A tryptophan sat on one of the target's strands, with a glutamate two places before it and loops rich in glycine or in charged residues nearby. The target was an RNA recognition motif-containing protein from Paraburkholderia rhizosphaerae, possibly a single domain of it, and the binder was a nanobody.

Target sequence: MAGAIVSKEADMGELWVSNIQKEVSDDEIRKFLCGYGFPSFDWIQRIDGTGASPAALLGFDTVHGYALRNLQPRVHNLFWKNRRVTVQVLPERDEY

Starting nanobody: QVQLQESGGGLVQAGGSLRLSCAASGRTLSTYSMGWFRQAPGKEREFVAAIHWSINVTYDADSVKGRFAISRDNAKNTVYLQMNSLKPEDTAVYYCAASREPRIARPPPDYDYWGQGTQVTVSS

Here is the predicted structure of the unmutated complex.
């Protein structure tokens, strides 16, 4: 009865990492997360919202959301680069 | 299939404001990252603003930063573009677009569904 996830979209994960100064490089973010056991992200997009803390959206093309959720507590609310970093694993999309 | 329809365009004096709406039917917008684009005569379609599908995160083009704001109302299945401090350079047809791509602020080919557009004309 157990269903297997066979969709490629079900194998993807997204992280929202907040409160990272814009001067912090993408490579520094990668090294930080990898140092806590995250796989290397496949893409990153920096977000400098007018009324929000600088942040980054990270994509993991072949990493299941469950894996990211297990790792998220290792870095969430850590003090790093003079900021308390917040990390949120985004929900998986409903295919319809 | 998602079907998108823009409204709210028109003629406005420089310094004025307009609010564009993009109503969706067919599927809910809660699974799509949304964007606004614009195209002036003789120019390529250019990015204006985007909003992430899951979280309330937005990104504005430099040319409109501080003047325009994208938002959405999932209960109404609608995305908005609030345009303030309008300039003649903002004159264009404005398009709403939807993408399953998780990244936002993507170029036009990354968007799967497009509205028909609404004309905004800013007079000096």

All structures and changes in binding described here came from computation, not experiment. Numbering runs sequentially along each chain rather than by an antibody scheme. Every edit was made in the nanobody, on the best design so far, called the reference.

The first variant was W53→L + T58→I + P102→L. In CDR2, W53 hydrogen-bonded to the target's E14 and lay against P91 and R93, while T58 grazed I47; in CDR3, P102 rested on the target's E14 and W43. Affinity was predicted to fall. No reliable binding pose emerged, and the edits could not be judged separately.

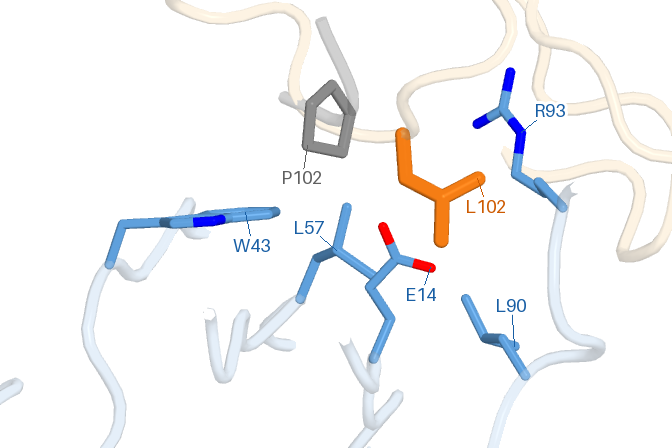
P102→L near the target's E14 and W43, with the old side chain gray, the new one orange and target residues blue. Each close-up shows one of several predicted models, with close polar atoms joined by dashes; the text follows the consensus of the predictions, so the two can differ.

Next came S54→R + T58→S + R100→D. S54 touched the target's P91, T58 skimmed I47, and R100 in CDR3 made a backbone hydrogen bond with R93. Weaker binding was expected, and the pose was again uncertain. Reversing a charge beside the target's acidic loop residues may have contributed.

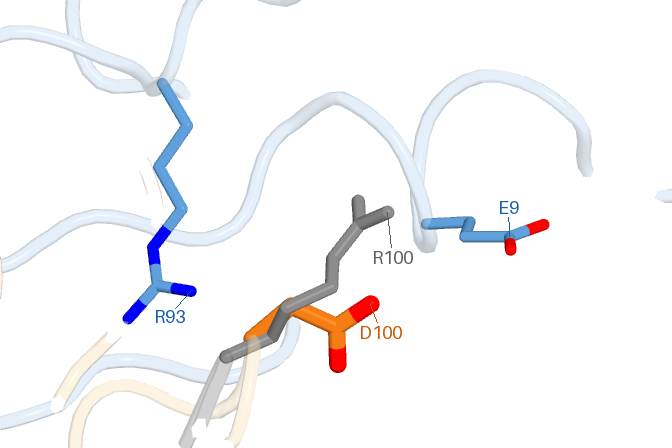
R100→D with the target's E9 and R93.

I55→M changed a CDR2 residue lying against the target's W16 and L90. The modelled variant seemed a weaker binder, without a dependable pose. In this setting, flexible methionine may have held the hydrophobic patch less well than branched isoleucine.

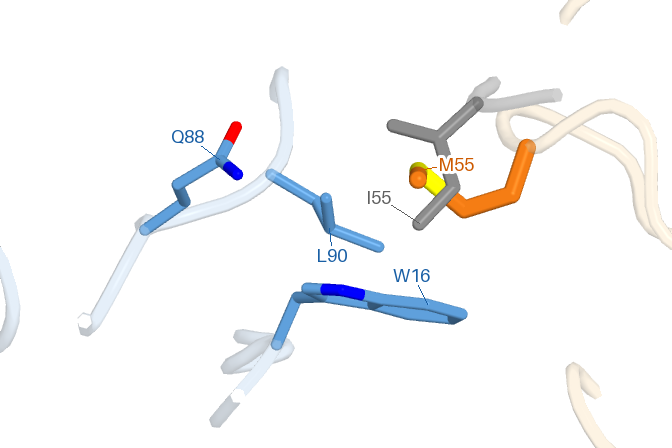
I55→M beside the target's W16, Q88 and L90.

In H52→T + R100→I + P102→S, H52 of CDR2 had hydrogen-bonded to the target's E14 and touched L57, R100 had bonded to R93, and P102 had covered E14 and W43. The prediction pointed to a loss of affinity. With no trustworthy pose, the cause remained open.

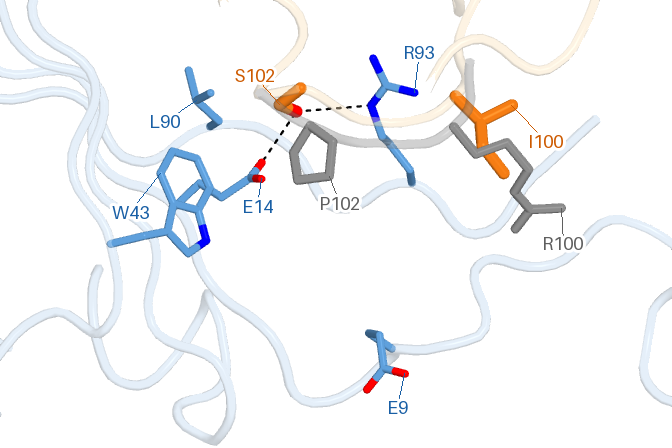
P102→S + R100→I with the target's E14, W43 and R93.

W53→F + I55→Y + A105→G altered the tryptophan at the target's E14, P91 and R93, the isoleucine at W16 and L90, and a CDR3 alanine that brushed Q45. This was computed to be a weaker binder, and its placement was unresolved. Phenylalanine lacks tryptophan's hydrogen-bond donor, one possible cost.

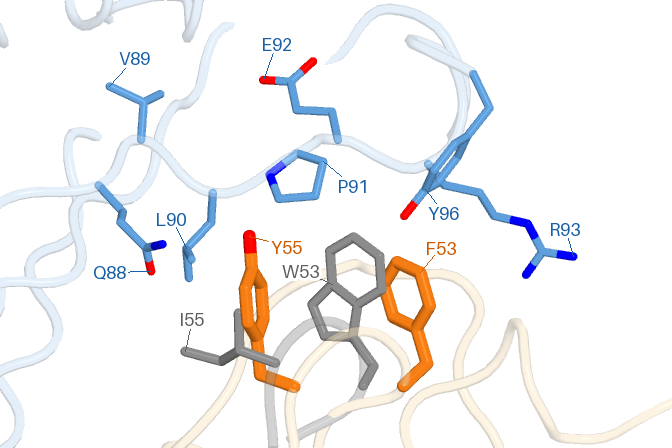
I55→Y + W53→F near the target's L90, P91 and R93.

I55→Y was then tried alone, at the same contact with the target's W16 and L90. Predicted recognition was poorer, with no convincing pose. The tyrosine was thus unfavorable by itself, perhaps because its rigid ring fitted the patch badly.

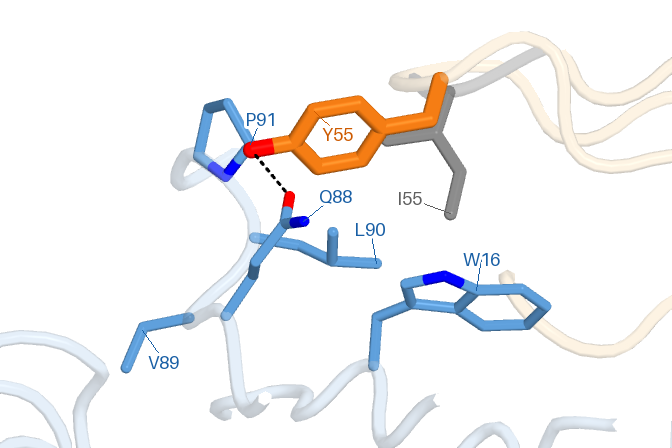
I55→Y beside the target's W16 and L90.

T31→F + S54→F + I55→M combined edits to T31 in CDR1, which touched the target's D94, S54 at P91, and I55 at W16 and L90. Affinity was predicted to rise, and this became the reference. F31 lay against the target's R93 and D94 and made a backbone hydrogen bond with R93, F54 covered L90 and P91, and M55 still met W16 and L90. The binder's H52 left the target's E14 and L57 for W16, while W53 reached L90 and V57 reached G49. Since methionine alone had fared worse, the gain probably depended on one or both rings adding buried surface.

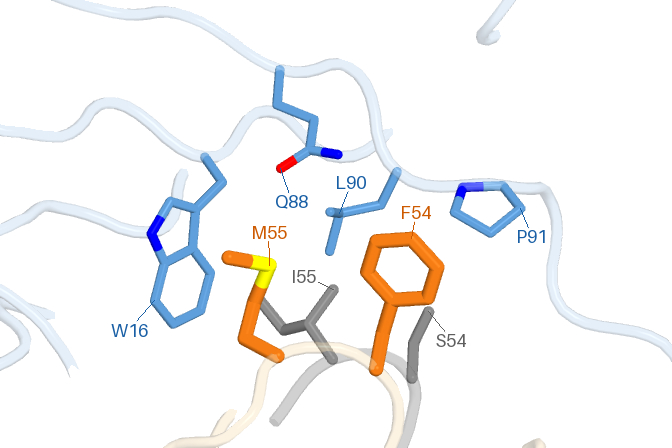
I55→M + S54→F against the target's W16, L90 and P91.

L29→F + W53→R paired a CDR1 residue lacking steady target contact with the tryptophan now resting on the target's L90, P91 and R93. Tighter binding was expected, and both edits were carried forward. R53 formed a salt bridge with the target's E14 and a hydrogen bond to the P91 backbone, although it also lay against the like-charged R93. The binder's V57 gained the target's A52, and P102 gained M12. F29 made no steady contact, so the salt bridge was the likelier explanation, though it was not isolated.

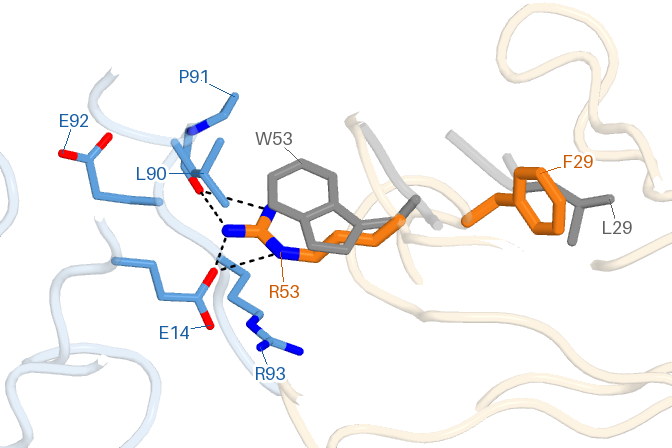
W53→R + L29→F, shown with the target's E14, P91 and R93.

R53→Q + T58→R + I104→P edited that arginine, a threonine now bonded backbone to backbone with the target's T50, and a CDR3 isoleucine that touched I47 and made a backbone hydrogen bond with Q45. The variant seemed a much weaker binder in the model, and no firm pose was found. Glutamine cannot form a salt bridge and proline has no backbone NH to donate, so either could have mattered.

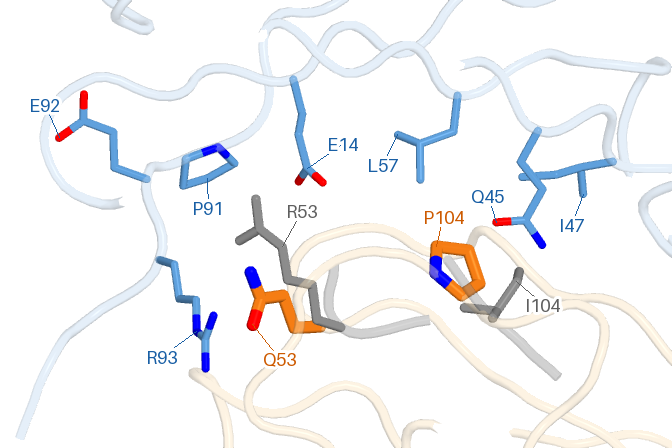
R53→Q + I104→P near the target's E14, Q45 and I47.

E101→R reversed the charge of a CDR3 residue that only grazed the target's R93. A large loss of affinity was predicted. R101 still grazed R93 and the binder's P102 gained E14, but H52 lost the target's W16, and V57 lost G49 and A52. Extra positive charge near R93 may have shifted the whole binder.

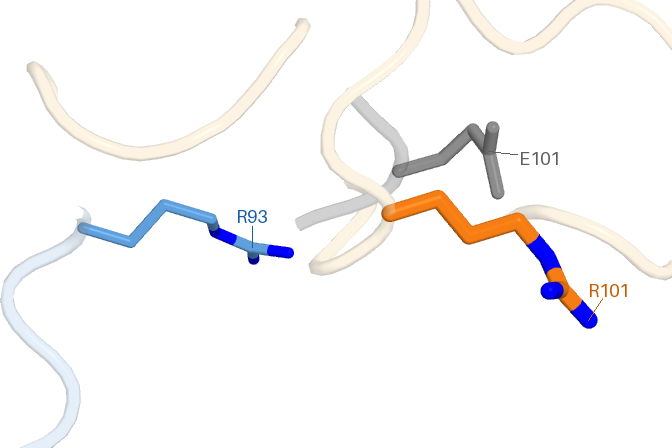
E101→R beside the target's R93.

N56→S + E101→R joined the same reversal near the target's R93 to an edit of N56, a CDR2 residue lightly touching T50 and G51. This too was computed to be a far weaker binder. S56 had no steady contact, and although R101 made a backbone hydrogen bond with the target's R93, the same H52 and V57 contacts disappeared. The shared arginine was the probable cause.

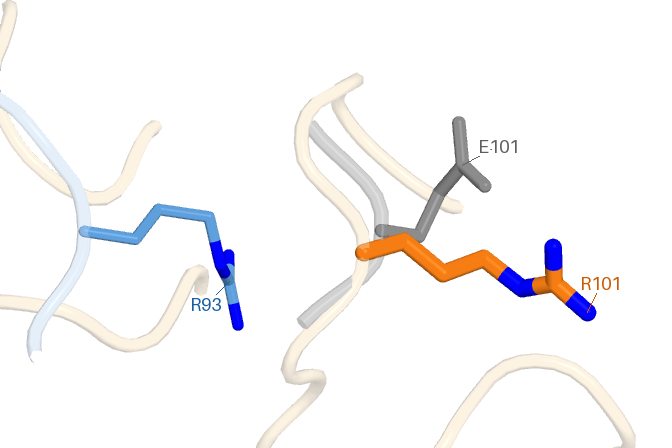
E101→R in the double variant, with the target's R93.

I104→M replaced the isoleucine that bonded to the target's Q45 and leaned on I47. Modelled recognition was much poorer. The backbone bond survived, but the I47 contact went, as did the binder's V57 contacts with G49 and A52 and its T58 bond to T50. Isoleucine's shape apparently helped keep CDR2 seated on the target's glycine-rich loop.

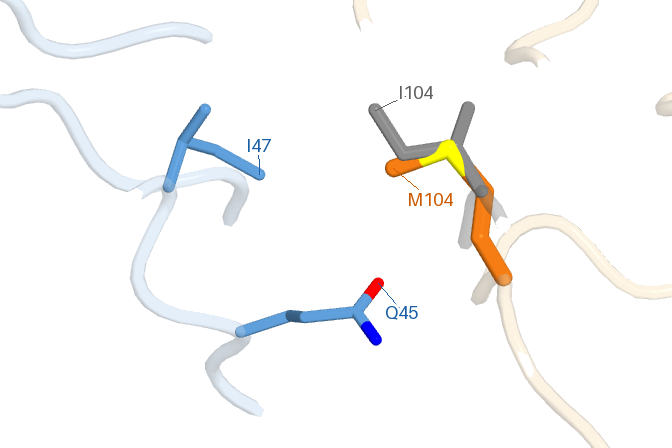
I104→M with the target's Q45 and I47.

S33→N changed a CDR1 residue with no steady contact with the target. Affinity was predicted to rise, and the variant became the reference. N33 made no steady contact either, so the contacts did not explain the gain.

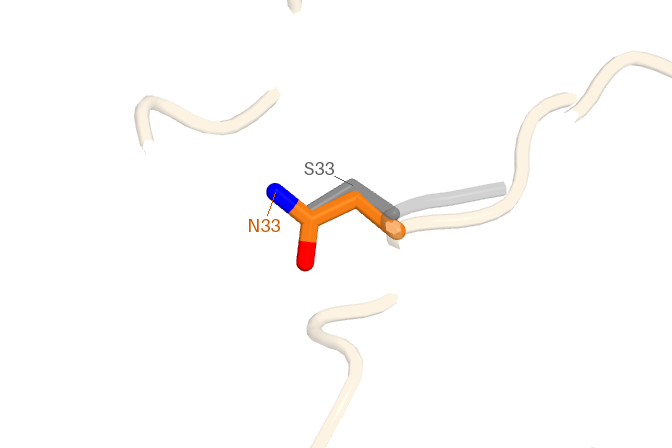
S33→N, with no target residue near enough to draw.

In N56→Y + T58→L + Y113→F, N56 had brushed the target's T50, G51 and A52, T58 had bonded to the T50 backbone, and Y113 in CDR3 had no steady contact. Much weaker binding was expected. Y56 reached the target's W16, but L58 lost contact, V57 left G49, and the binder's Y59 lost hydrogen bonds to the side chain and backbone of D48. One new aromatic contact seemingly could not make up for loosening this loop.

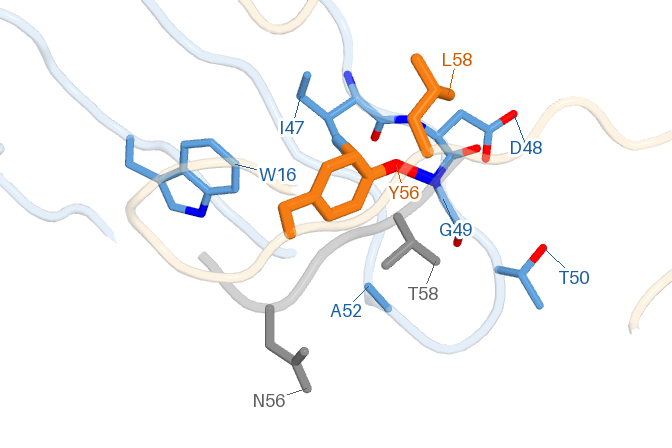
N56→Y + T58→L near the target's W16, D48 and T50.

P102→K + I104→T altered the proline on the target's E14 and W43 and the isoleucine bonded to Q45. The modelled variant seemed a far weaker binder and had no credible pose. Two polar replacements may have disturbed the shape or packing of CDR3.

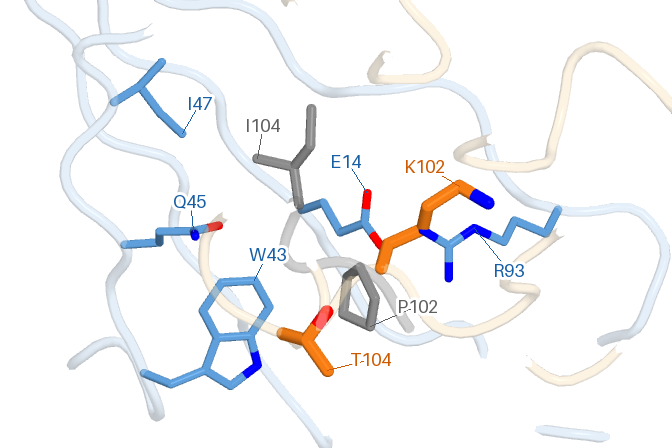
P102→K + I104→T, laid onto the earlier design's pose, with the target's E14, W43 and Q45.

I104→L substituted an isomer for the residue whose steady contact was now its backbone bond to the target's Q45. The prediction indicated a loss of affinity. The bond persisted, so the contacts offered no explanation. Taken with the methionine result, this suggested that isoleucine's particular shape mattered more than hydrophobicity alone.

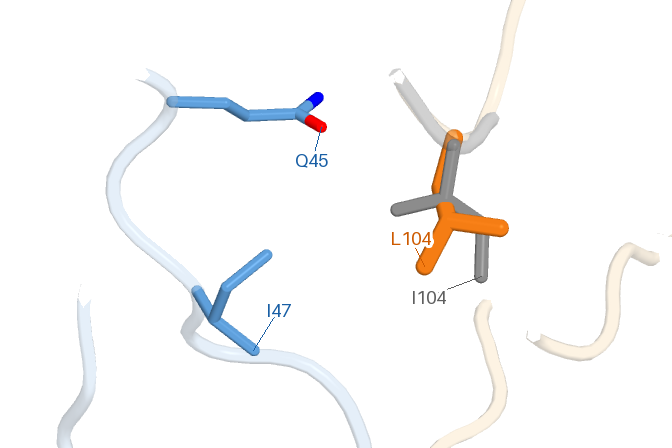
I104→L with the target's Q45 and I47.

R53→P + P102→T replaced the arginine bonded to the target's E14 and P91 and the proline resting on E14 and W43. This was computed to be a much weaker binder. P53 merely skimmed the target's R93, while T102 hydrogen-bonded to E14 and touched L57 but not W43. The binder's F54 and M55 both lost L90, and M55 also lost Q88. A neutral hydrogen bond probably could not replace the salt bridge and that packing.

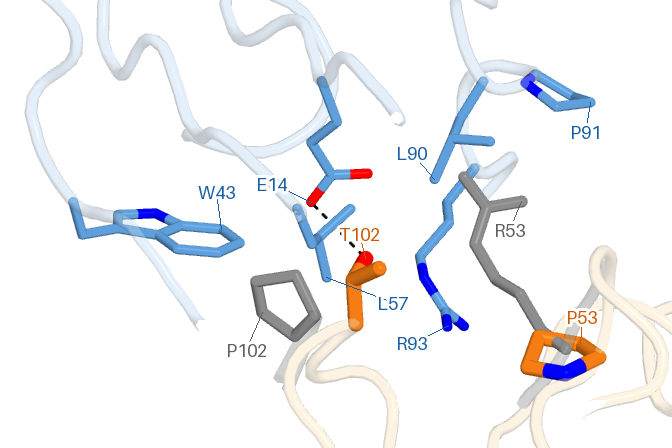
P102→T + R53→P near the target's E14, W43 and L90.

F54→W enlarged the ring covering the target's L90 and P91. Predicted recognition was essentially intact, and the reference stayed. W54 kept P91 but not L90, suggesting that a larger ring was tolerated without adding anything.

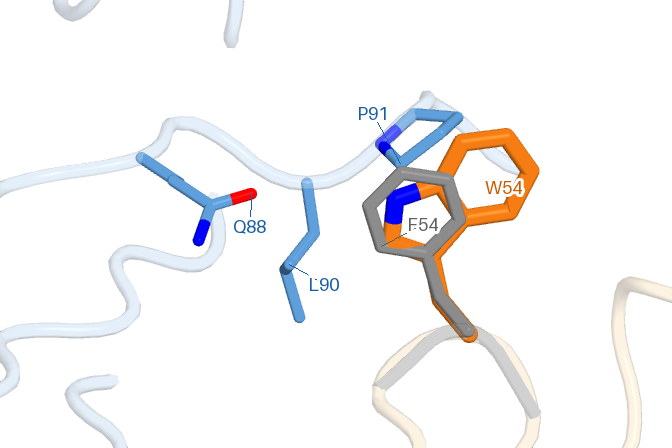
F54→W beside the target's L90 and P91.

R27→K changed a CDR1 arginine that formed a salt bridge with the target's D94 and touched E95. Affinity was predicted to hold about steady, and the arginine was retained. K27 only grazed those residues, implying that this bridge contributed little.

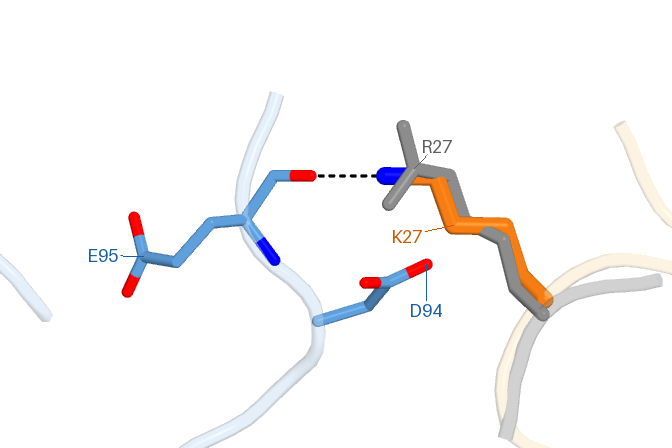
R27→K with the target's D94 and E95.

The best design overall carried L29→F + T31→F + S33→N + W53→R + S54→F + I55→M. It was predicted to bind far better than the start, with a confidently modelled interface.

Final nanobody: QVQLQESGGGLVQAGGSLRLSCAASGRTFSFYNMGWFRQAPGKEREFVAAIHRFMNVTYDADSVKGRFAISRDNAKNTVYLQMNSLKPEDTAVYYCAASREPRIARPPPDYDYWGQGTQVTVSS

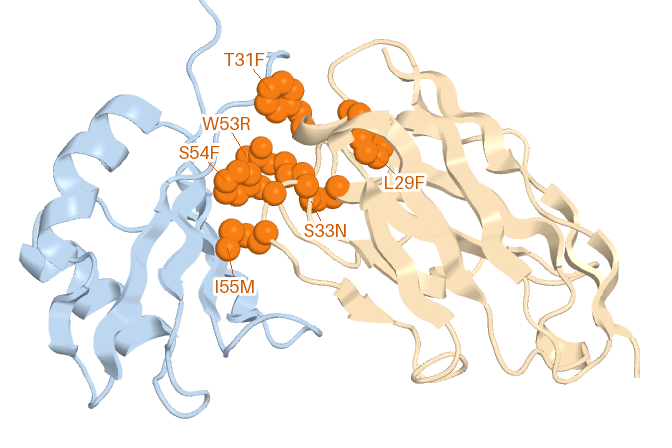
The final complex, with the target pale blue, the binder pale orange and side chains that differ from the start as orange spheres.

The predictions favored a binder that covered the target's W16, L90 and P91, using H52, an aromatic ring at 54, M55 and V57. Methionine at 55 was favored only in company with the phenylalanines at 31 and 54. They also favored arginine at 53 to pair with the target's E14, and F31 against R93 and D94. The binder's V57, T58 and Y59 held the target's loop from D48 to A52 through packing and hydrogen bonds. In CDR3, P102 and R103 covered the target's W43, isoleucine was preferred at 104 beside Q45, and R100 bonded to R93 and paired with E95. N33 was favored for reasons the contacts did not show, while positions 27 and 54 accepted similar side chains.

The predictions argued against arginine at the binder's position 101, methionine or leucine at 104, and, in the starting design, tyrosine at 55. Every variant that replaced R53, T58 or P102 also fared worse, though always with other edits present. Several of the largest predicted losses came with CDR2 slipping from the target's glycine-rich loop, a contact worth checking even after a distant edit.